Designing a minibinder for carboxymuconolactone decarboxylase

The binder covers a mostly helical surface of carboxymuconolactone decarboxylase from Mycobacteriaceae, where leucine, valine, alanine and methionine side chains lie among polar and charged ones. The binder has 80 residues and reaches this surface with three helices and nearby loops. All structures and binding effects here are computed and would need experiments to confirm them.

Target sequence: MRLRPLPADRWDEATQQALSAMHEADTNNALSTLAHHPALAKAFLRFNVHLLTSSTLPARIRELAILRVAHRRQSTYEWSHHVSMAKDEGITDDQIDAVKRGEAADPFDRAVITAVDELEEKSQMSDQTWAALGERLNDQQRMDFIFTVGCYALLAMAFNTFGVELENADQH

Starting binder: FIAEALIKPNAMILRNSKSKKAKKKAAKAFKKFHDFLFDDDDEDGEPDLEGAKRYVFKVLGGDEEKFQEFLRLLNEPDDD

Structure prediction before any mutation:
């Protein structure tokens, strides 16, 4: 671990005032690690909240993409949190296992996985993959797709480097 | 995952608690958090809460009565 979670009583005053009333915020290791840099944390949270609450990307497709990013980037932190969220969106255990293999039975889900793989490998979708997503996603949704993949690639790099651990690594 | 970890536990209080004080505290904490992030998005209007409200509604399991209570609590004065 290169950067330990900052205890909430050491957060800057503005961050404490804004976040200390949120239930369990002070025990979230990702937030507590970002709290070392309050200005960055605020700017990033604004973007991350947007992707959760205001993105045009259907939530099921978002979670498939995030699972593939987390697997490729070997982010145990992202994987564990987003397995729960994927199940809330109706993604089955078999589908989650298939995502690990880069596979999907549904043709559109397969296009989603291929899109993540191309973005990760080449920083660009092919024309074929862009068009395949376009069969069900409009321009704004494909923009949200790319920015979601990028956001979670960024978080994987940061949290793998900092050594952020799961909140439940030692519990029960 | 960070946004969910901040919003969902607070929304679960709104869903599950029997205490009006606890629910009001949770609703006010949510608004304070959102205002902290977005208070200068539109100088002529309120920060856009609609996406965040939709997410809370989903966490409430689509319970319209609980959602309307959440909306009322958001608009109550602090310190009843």
């Amino acid at each position: 671990m290169r950067l330990r979670p900052l205890p909430a009583d050491r957060w800057d005053e503005a961050t404490q005032q804004a976040l200390s009333a949120m239930h369990e915020a002070d025990t979230n290791n990702a937030l507590s690690t970002l709290a070392h840099h309050p200005a960055l944390a605020k700017a990033f949270l604004r973007f991350n909240v947007h992707l959760l609450t205001s993105s045009t990307l259907p939530a099921r497709i978002r979670e498939l993409a995030i699972l593939r990013v987390a697997h490729r980037r070997q982010s145990t932190y992202e994987w564990s949190h987003h397995v729960s969220m994927a199940k809330d969106e109706g993604i089955t255990d078999d589908q989650i296992d298939a995502v690990k293999r880069g596979e999907a039975a549904d043709p559109f889900d397969r296009a989603v996985i291929t899109a993540v793989d191309e973005l990760e490998e080449k920083s660009q979708m092919s024309d074929q993959t862009w068009a395949a997503l376009g069969e069900r996603l409009n321009d704004q949704q494909r923009m949200d797709f790319i920015f979601t993949v990028g956001c979670y690639a960024l978080l994987a790099m940061a949290f793998n480097t900092f050594g952020v651990e799961l909140e439940n690594a030692d519990q029960h | 995952f960070i946004a969910e970890a901040l919003i969902k536990p607070n929304a679960m209080i709104l869903r599950n608690s029997k205490s009006k004080k606890a629910k009001k505290k949770a609703a006010k904490a949510f608004k304070k958090f959102h205002d902290f992030l977005f208070d200068d998005d539109d100088e002529d209007g309120e920060p856009d809460l609609e996406g965040a409200k939709r997410y809370v509604f989903k966490v409430l399991g689509g319970d319209e009565e609980k959602f309307q209570e959440f909306l009322r609590l958001l608009n109550e004065p602090d310190d009843d």

Each trial mutates the parent sequence, meaning the best binder up to that point, and is compared with it.

1. Q: Is binding impaired by p.Phe1His? A: No, it is predicted to be preserved, and the parent sequence stays. At the binder's tip, Phe1 lies against a broad patch that includes target Tyr77, Tyr152, Leu155 and Phe159. Histidine touches only target His82, Met85 and Tyr152, so the extensive phenylalanine packing seems to bring little net benefit.

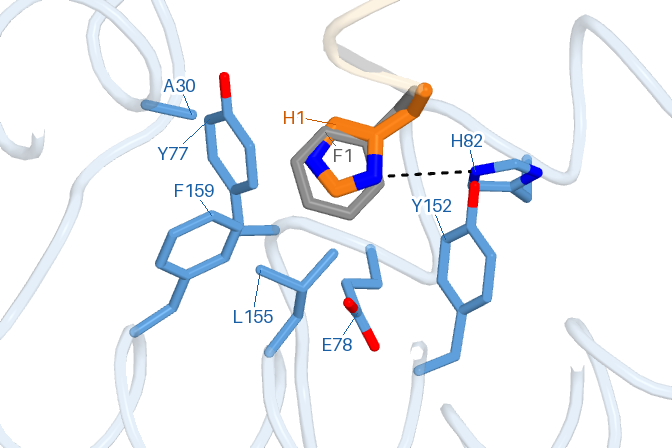
The p.Phe1His site, with the old side chain gray, the new one orange and target residues, including Tyr77, His82 and Tyr152, blue. The close-ups each come from a single predicted structure, whose polar contacts are dashed; some don't hold up in repeat predictions, and the text doesn't count them.

2. Q: What is the effect of p.Ala5Tyr + p.Asn10Tyr on affinity? A: Predicted affinity decreases. In the first helix, Tyr5 reaches target Glu24 and Asn28, while Tyr10 adds hydrogen bonds to the backbone of target Ala21 and Met22. However, binder Ile13 loses target His23, and binder Ala29 loses target Met22. The rings may crowd this target loop, though neither can be blamed alone.

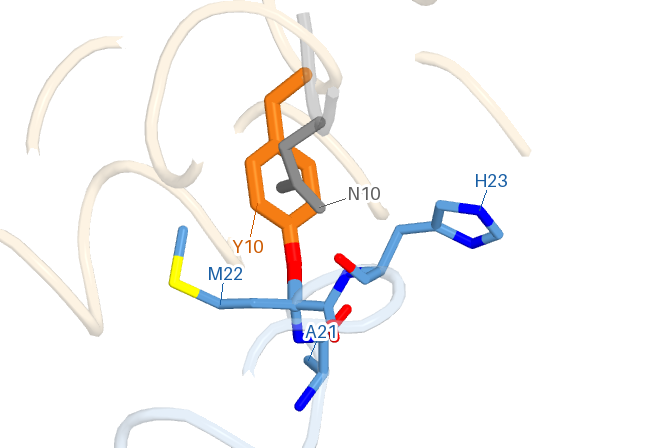
The p.Asn10Tyr site with target Ala21, Met22 and His23.

3. Q: After p.Phe1Ala + p.Ala52Leu, how well does this binder bind? A: Far better, according to the prediction, and both mutations enter the parent sequence. Ala1 retains only target Tyr77 and His81, but binder Ile2 gains target Leu31 and Leu34, and binder Glu4 gains target His82. In the third helix, binder Leu52 just grazes target Thr53, as alanine did. A smaller tip may let its neighbours settle in, although the two mutations are not separated here.

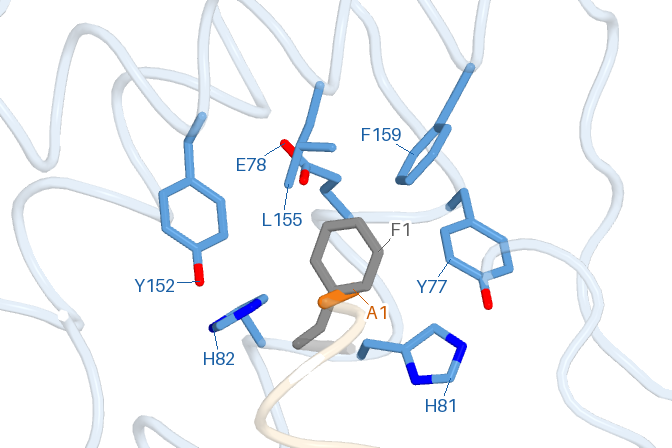
The p.Phe1Ala site with target Tyr77, His81, Tyr152 and Phe159.

4. Q: Would p.Ala1Phe + p.Phe36Tyr be considered affinity-maturing? A: No, the pair erodes predicted affinity. Phe1 recovers most of its old patch, while binder Glu4 loses its links to target Arg62, His82 and Tyr152. In the second helix, Tyr36 trades target Ala14 and Thr15 for Leu19. A bulky tip may compete with Glu4, but the tyrosine could also contribute.

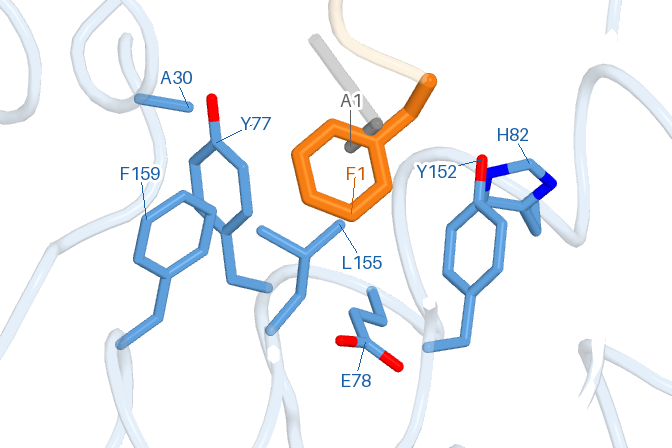
The p.Ala1Phe site with target Tyr77, His82, Tyr152 and Leu155.

5. Q: Is p.Phe36Leu positive, negative or null for affinity? A: Negative, as modelled. Phe36 rests against target Ala14, Thr15, Ala18 and Lys42, and its backbone hydrogen-bonds to that lysine. Leucine picks up target Leu19 but loses Thr15 and Lys42, suggesting that it is too short to span the patch.

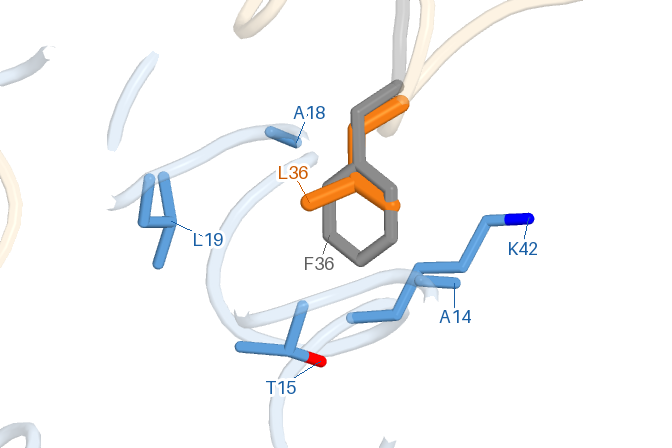
The p.Phe36Leu site with target Ala14, Thr15, Ala18, Leu19 and Lys42.

6. Q: Is binding impaired by p.Glu4Leu? A: Yes, it is predicted to be impaired. In the first helix, Glu4 forms a salt bridge with target Arg62 and a hydrogen bond with target Tyr152. Leucine still touches target Leu52 and Met85 but can make neither polar bond. Those bonds apparently outweigh any repulsion from nearby target Glu63.

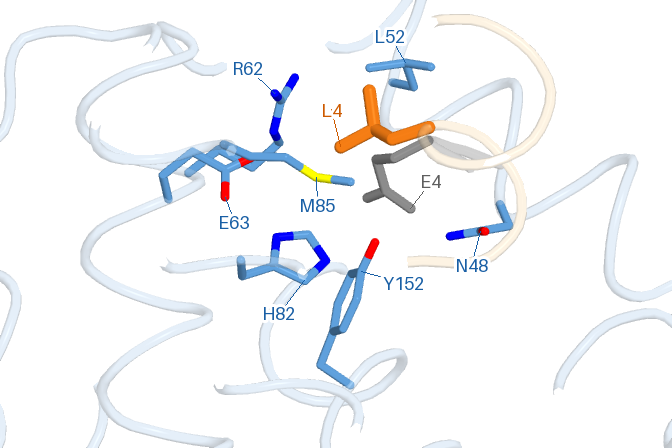
The p.Glu4Leu site with target Leu52, Arg62, Glu63, Met85 and Tyr152.

7. Q: What does p.Phe30Leu do to affinity? A: Computed affinity increases, and the mutation joins the parent sequence. Either side chain at this second-helix position touches target Met22. The gains lie nearby: binder Asn10 packs against target His23, binder Lys25 meets target Ala21, and binder Lys32 hydrogen-bonds to the backbone of target Gln17. Although some packing is lost elsewhere, the smaller leucine may seat the helix better.

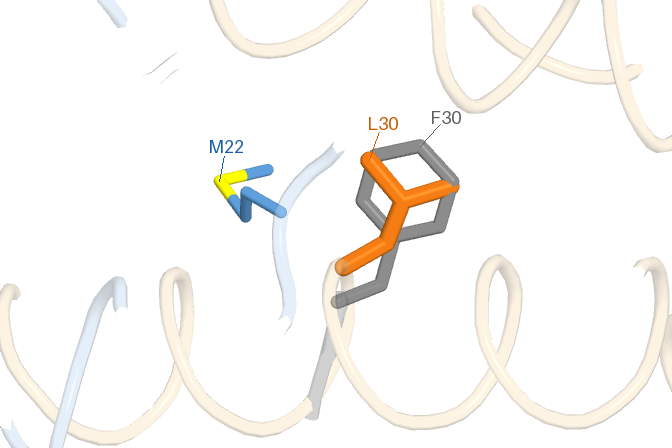
The p.Phe30Leu site with target Met22.

8. Q: After p.Tyr55Phe + p.Lys58Asn, how well does this binder bind? A: It is expected to bind far less well. In the third helix, Asn58 replaces a salt bridge to target Glu89 with a hydrogen bond to the backbone of target Thr53. The ring at binder position 55 shifts from target Leu52 to Val49, and binder Ala3 and Ile7 also lose that leucine. Either the lost charge pair or the loosened packing could be responsible.

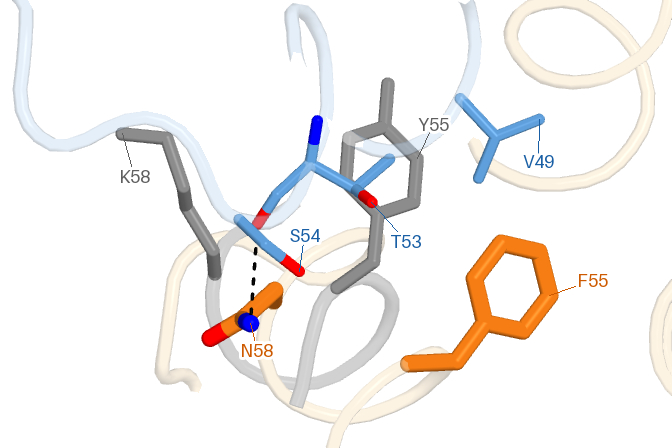
The p.Tyr55Phe + p.Lys58Asn sites with target Val49, Thr53 and Ser54, the old binder superimposed on the new pose.

9. Q: Would p.Ala3Glu count as affinity-maturing? A: No, it erodes modelled affinity. Ala3 sits against target Asn48, Val49 and Leu52. Glutamate keeps that packing and pairs with target Arg62, but binder Glu4 loses its own bridge to that arginine. The adjacent acids appear to compete for one partner.

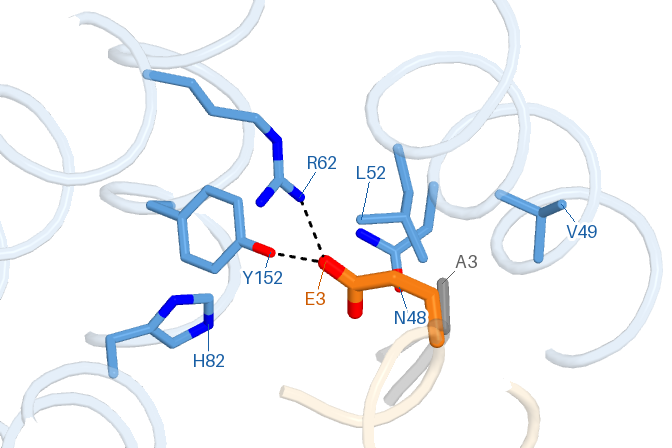
The p.Ala3Glu site with target Asn48, Val49, Leu52, Arg62 and Tyr152.

10. Q: Does p.Ile2Glu + p.Ile7Val rate as positive, negative or null? A: Strongly negative for predicted affinity. Ile2 occupies a hydrophobic patch that includes target Leu31, Leu34, Phe44 and Leu45. Glutamate abandons it and lies near the like charge of target Glu78. Further along the first helix, the shorter Val7 loses target Val49. The vacated patch is a plausible cause, but neither mutation is tested alone.

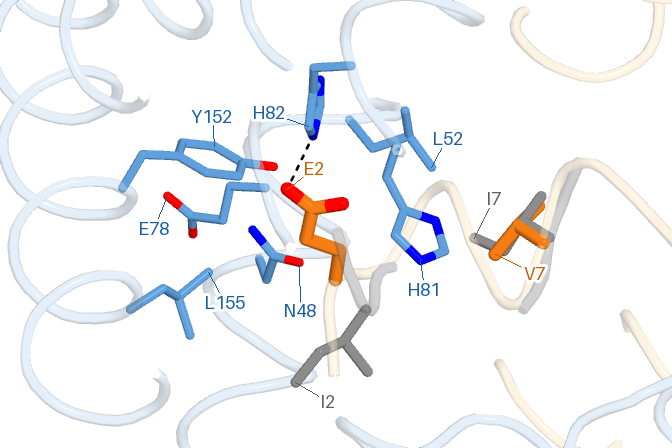
The p.Ile2Glu + p.Ile7Val sites with target Asn48, Leu52, Glu78 and His82.

11. Q: Is binding impaired by p.Asn10His + p.Leu52Tyr? A: Yes, computed binding weakens. His10 preserves the asparagine's contacts with target Met22 and His23, and binder Tyr52 reaches target Val49. Yet binder Ile13, Lys25 and Leu30 all lose touch with the target loop from Ala21 to His23. Added bulk at either site may shift the binder.

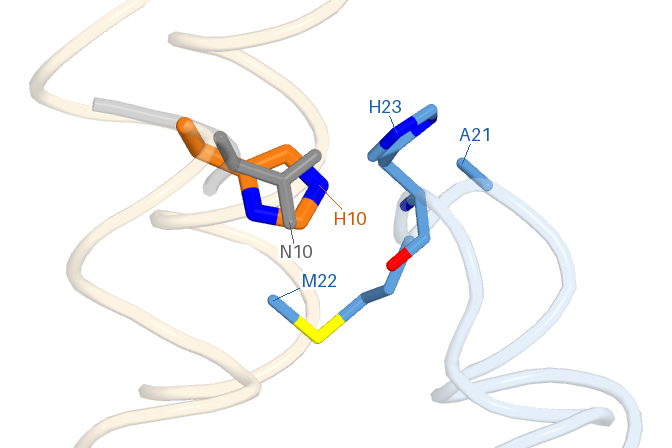
The p.Asn10His site with target Ala21, Met22 and His23.

12. Q: How does p.Ala1Gly affect affinity? A: No discernible effect is predicted, so the parent sequence keeps alanine. Glycine gives up packing against target Tyr77 and His81 but retains the backbone hydrogen bonds to target Glu78 and His82. A side chain seems dispensable here.

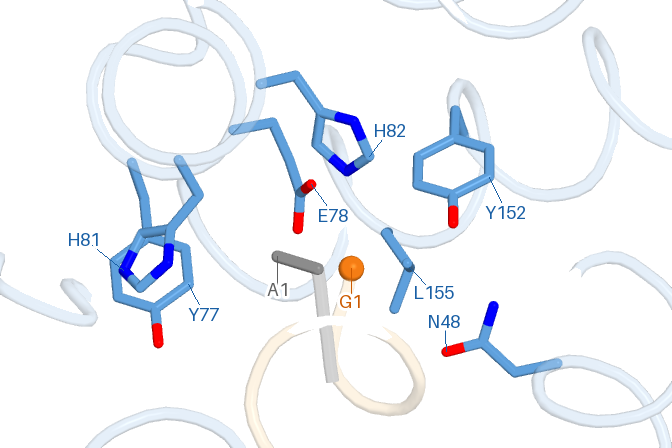
The p.Ala1Gly site with target Tyr77, Glu78, His81 and His82.

13. Q: After p.Lys32Arg + p.Leu52His, how well does this binder bind? A: Far less well, by prediction. Arg32 keeps the positive charge but loses the hydrogen bond to the backbone of target Gln17. Binder His52 meets target Val49 and Thr53, while binder Ile7, Leu30 and Phe33 lose target Leu52, Met22 and Leu45, respectively. Disturbed hydrophobic packing may explain the drop, with either mutation as its source.

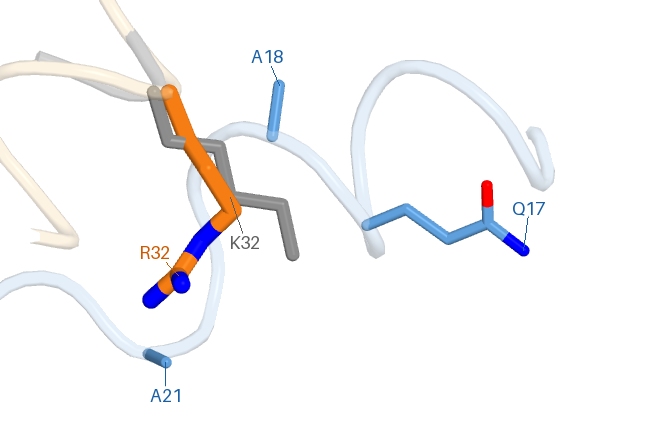
The p.Lys32Arg site with target Gln17, Ala18 and Ala21.

14. Q: Would p.Phe33Leu + p.Asp48Ala be considered affinity-maturing? A: Yes, the pair matures predicted affinity and enters the parent sequence. In the second helix, Leu33 keeps target Leu19, Met22 and Leu45 but releases Val49. In the third, Ala48 brushes target Ser54, where aspartate had no lasting contact. Binder Leu6 gains target Leu45, and the backbone of binder Ile2 bonds to target Asn48, though binder Asn10 loses its hold on the target loop. The benefit may come from repacking, and neither mutation can take sole credit.

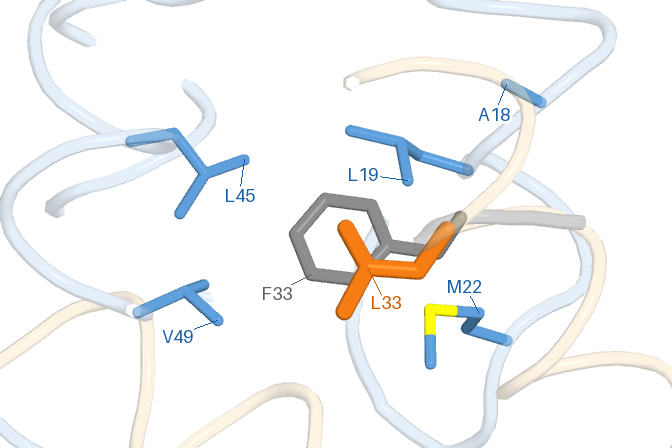
The p.Phe33Leu site with target Leu19, Met22, Leu45 and Val49.

15. Q: Is p.Ile7Trp + p.Leu37Phe positive, negative or null for affinity? A: Strongly negative, as computed. Trp7 touches the same target Val49 and Leu52 as isoleucine, while Phe37 in the second helix trades target Val49 for Lys42. Binder Ile2 loses target Phe44 and Asn48, and binder Glu4 loses its bridge to target Arg62. One or both rings may wedge the first helix out of place.

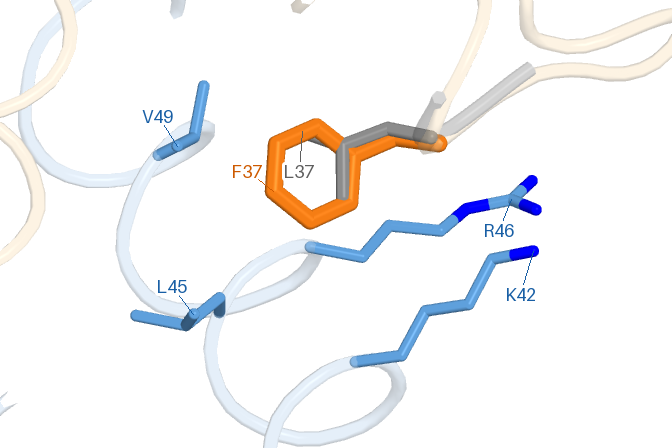
The p.Leu37Phe site with target Lys42, Leu45, Arg46 and Val49.

16. Q: Is binding impaired by p.Asn10Glu? A: No, modelled binding is preserved, and the parent sequence stays. Asn10 now only skims the target loop, whereas glutamate lies against target Met22 and hydrogen-bonds to the backbone of target His23. Binder Ile2 meanwhile loses target Leu45 and Asn48, so gains and losses may cancel.

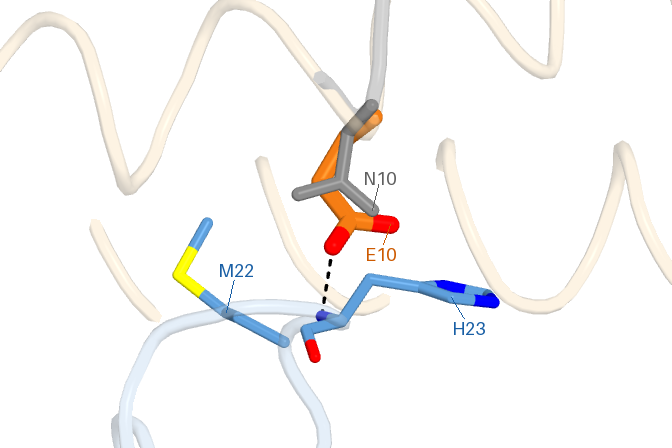
The p.Asn10Glu site with target Met22 and His23.

The best design comes from trial 14 and carries p.Phe1Ala + p.Phe30Leu + p.Phe33Leu + p.Asp48Ala + p.Ala52Leu. It is predicted to bind far better than the starting binder, and its interface is modelled with confidence.

Final binder: AIAEALIKPNAMILRNSKSKKAKKKAAKALKKLHDFLFDDDDEDGEPALEGLKRYVFKVLGGDEEKFQEFLRLLNEPDDD

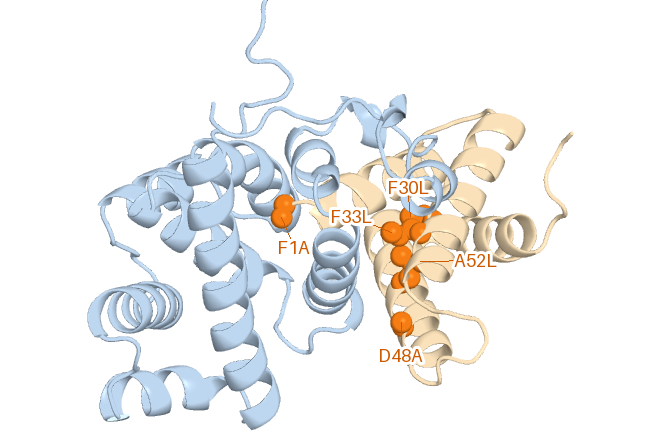
The whole final complex, with the target pale blue, the binder pale orange and side chains that differ from the start as orange spheres.

The predictions favor a small residue at binder position 1, followed by a closely fitted first helix. There, hydrophobic Ile2 meets target Leu31, Leu34 and Phe44, small Ala3 and aliphatic Ile7 cover target Val49 and Leu52, and acidic Glu4 engages target Arg62 and Tyr152. In the binder's second helix they favor leucines at 30, 33 and 37, with Phe36 reaching from target Ala14 to Lys42. In the third they favor keeping Tyr55 against target Leu52 and Lys58 paired with target Glu89. Binder Ala48 and Leu52 are supported only as parts of paired mutations.

The changes to avoid are acids at binder positions 2 and 3, and leucine at 4 or 36. New rings at binder positions 5, 7, 10, 37 and 52 are also suspect, though that evidence, like the evidence for position 2, comes from pairs. Across this surface, the predictions favor side chains that leave their neighbours well seated over those that simply touch more of the target.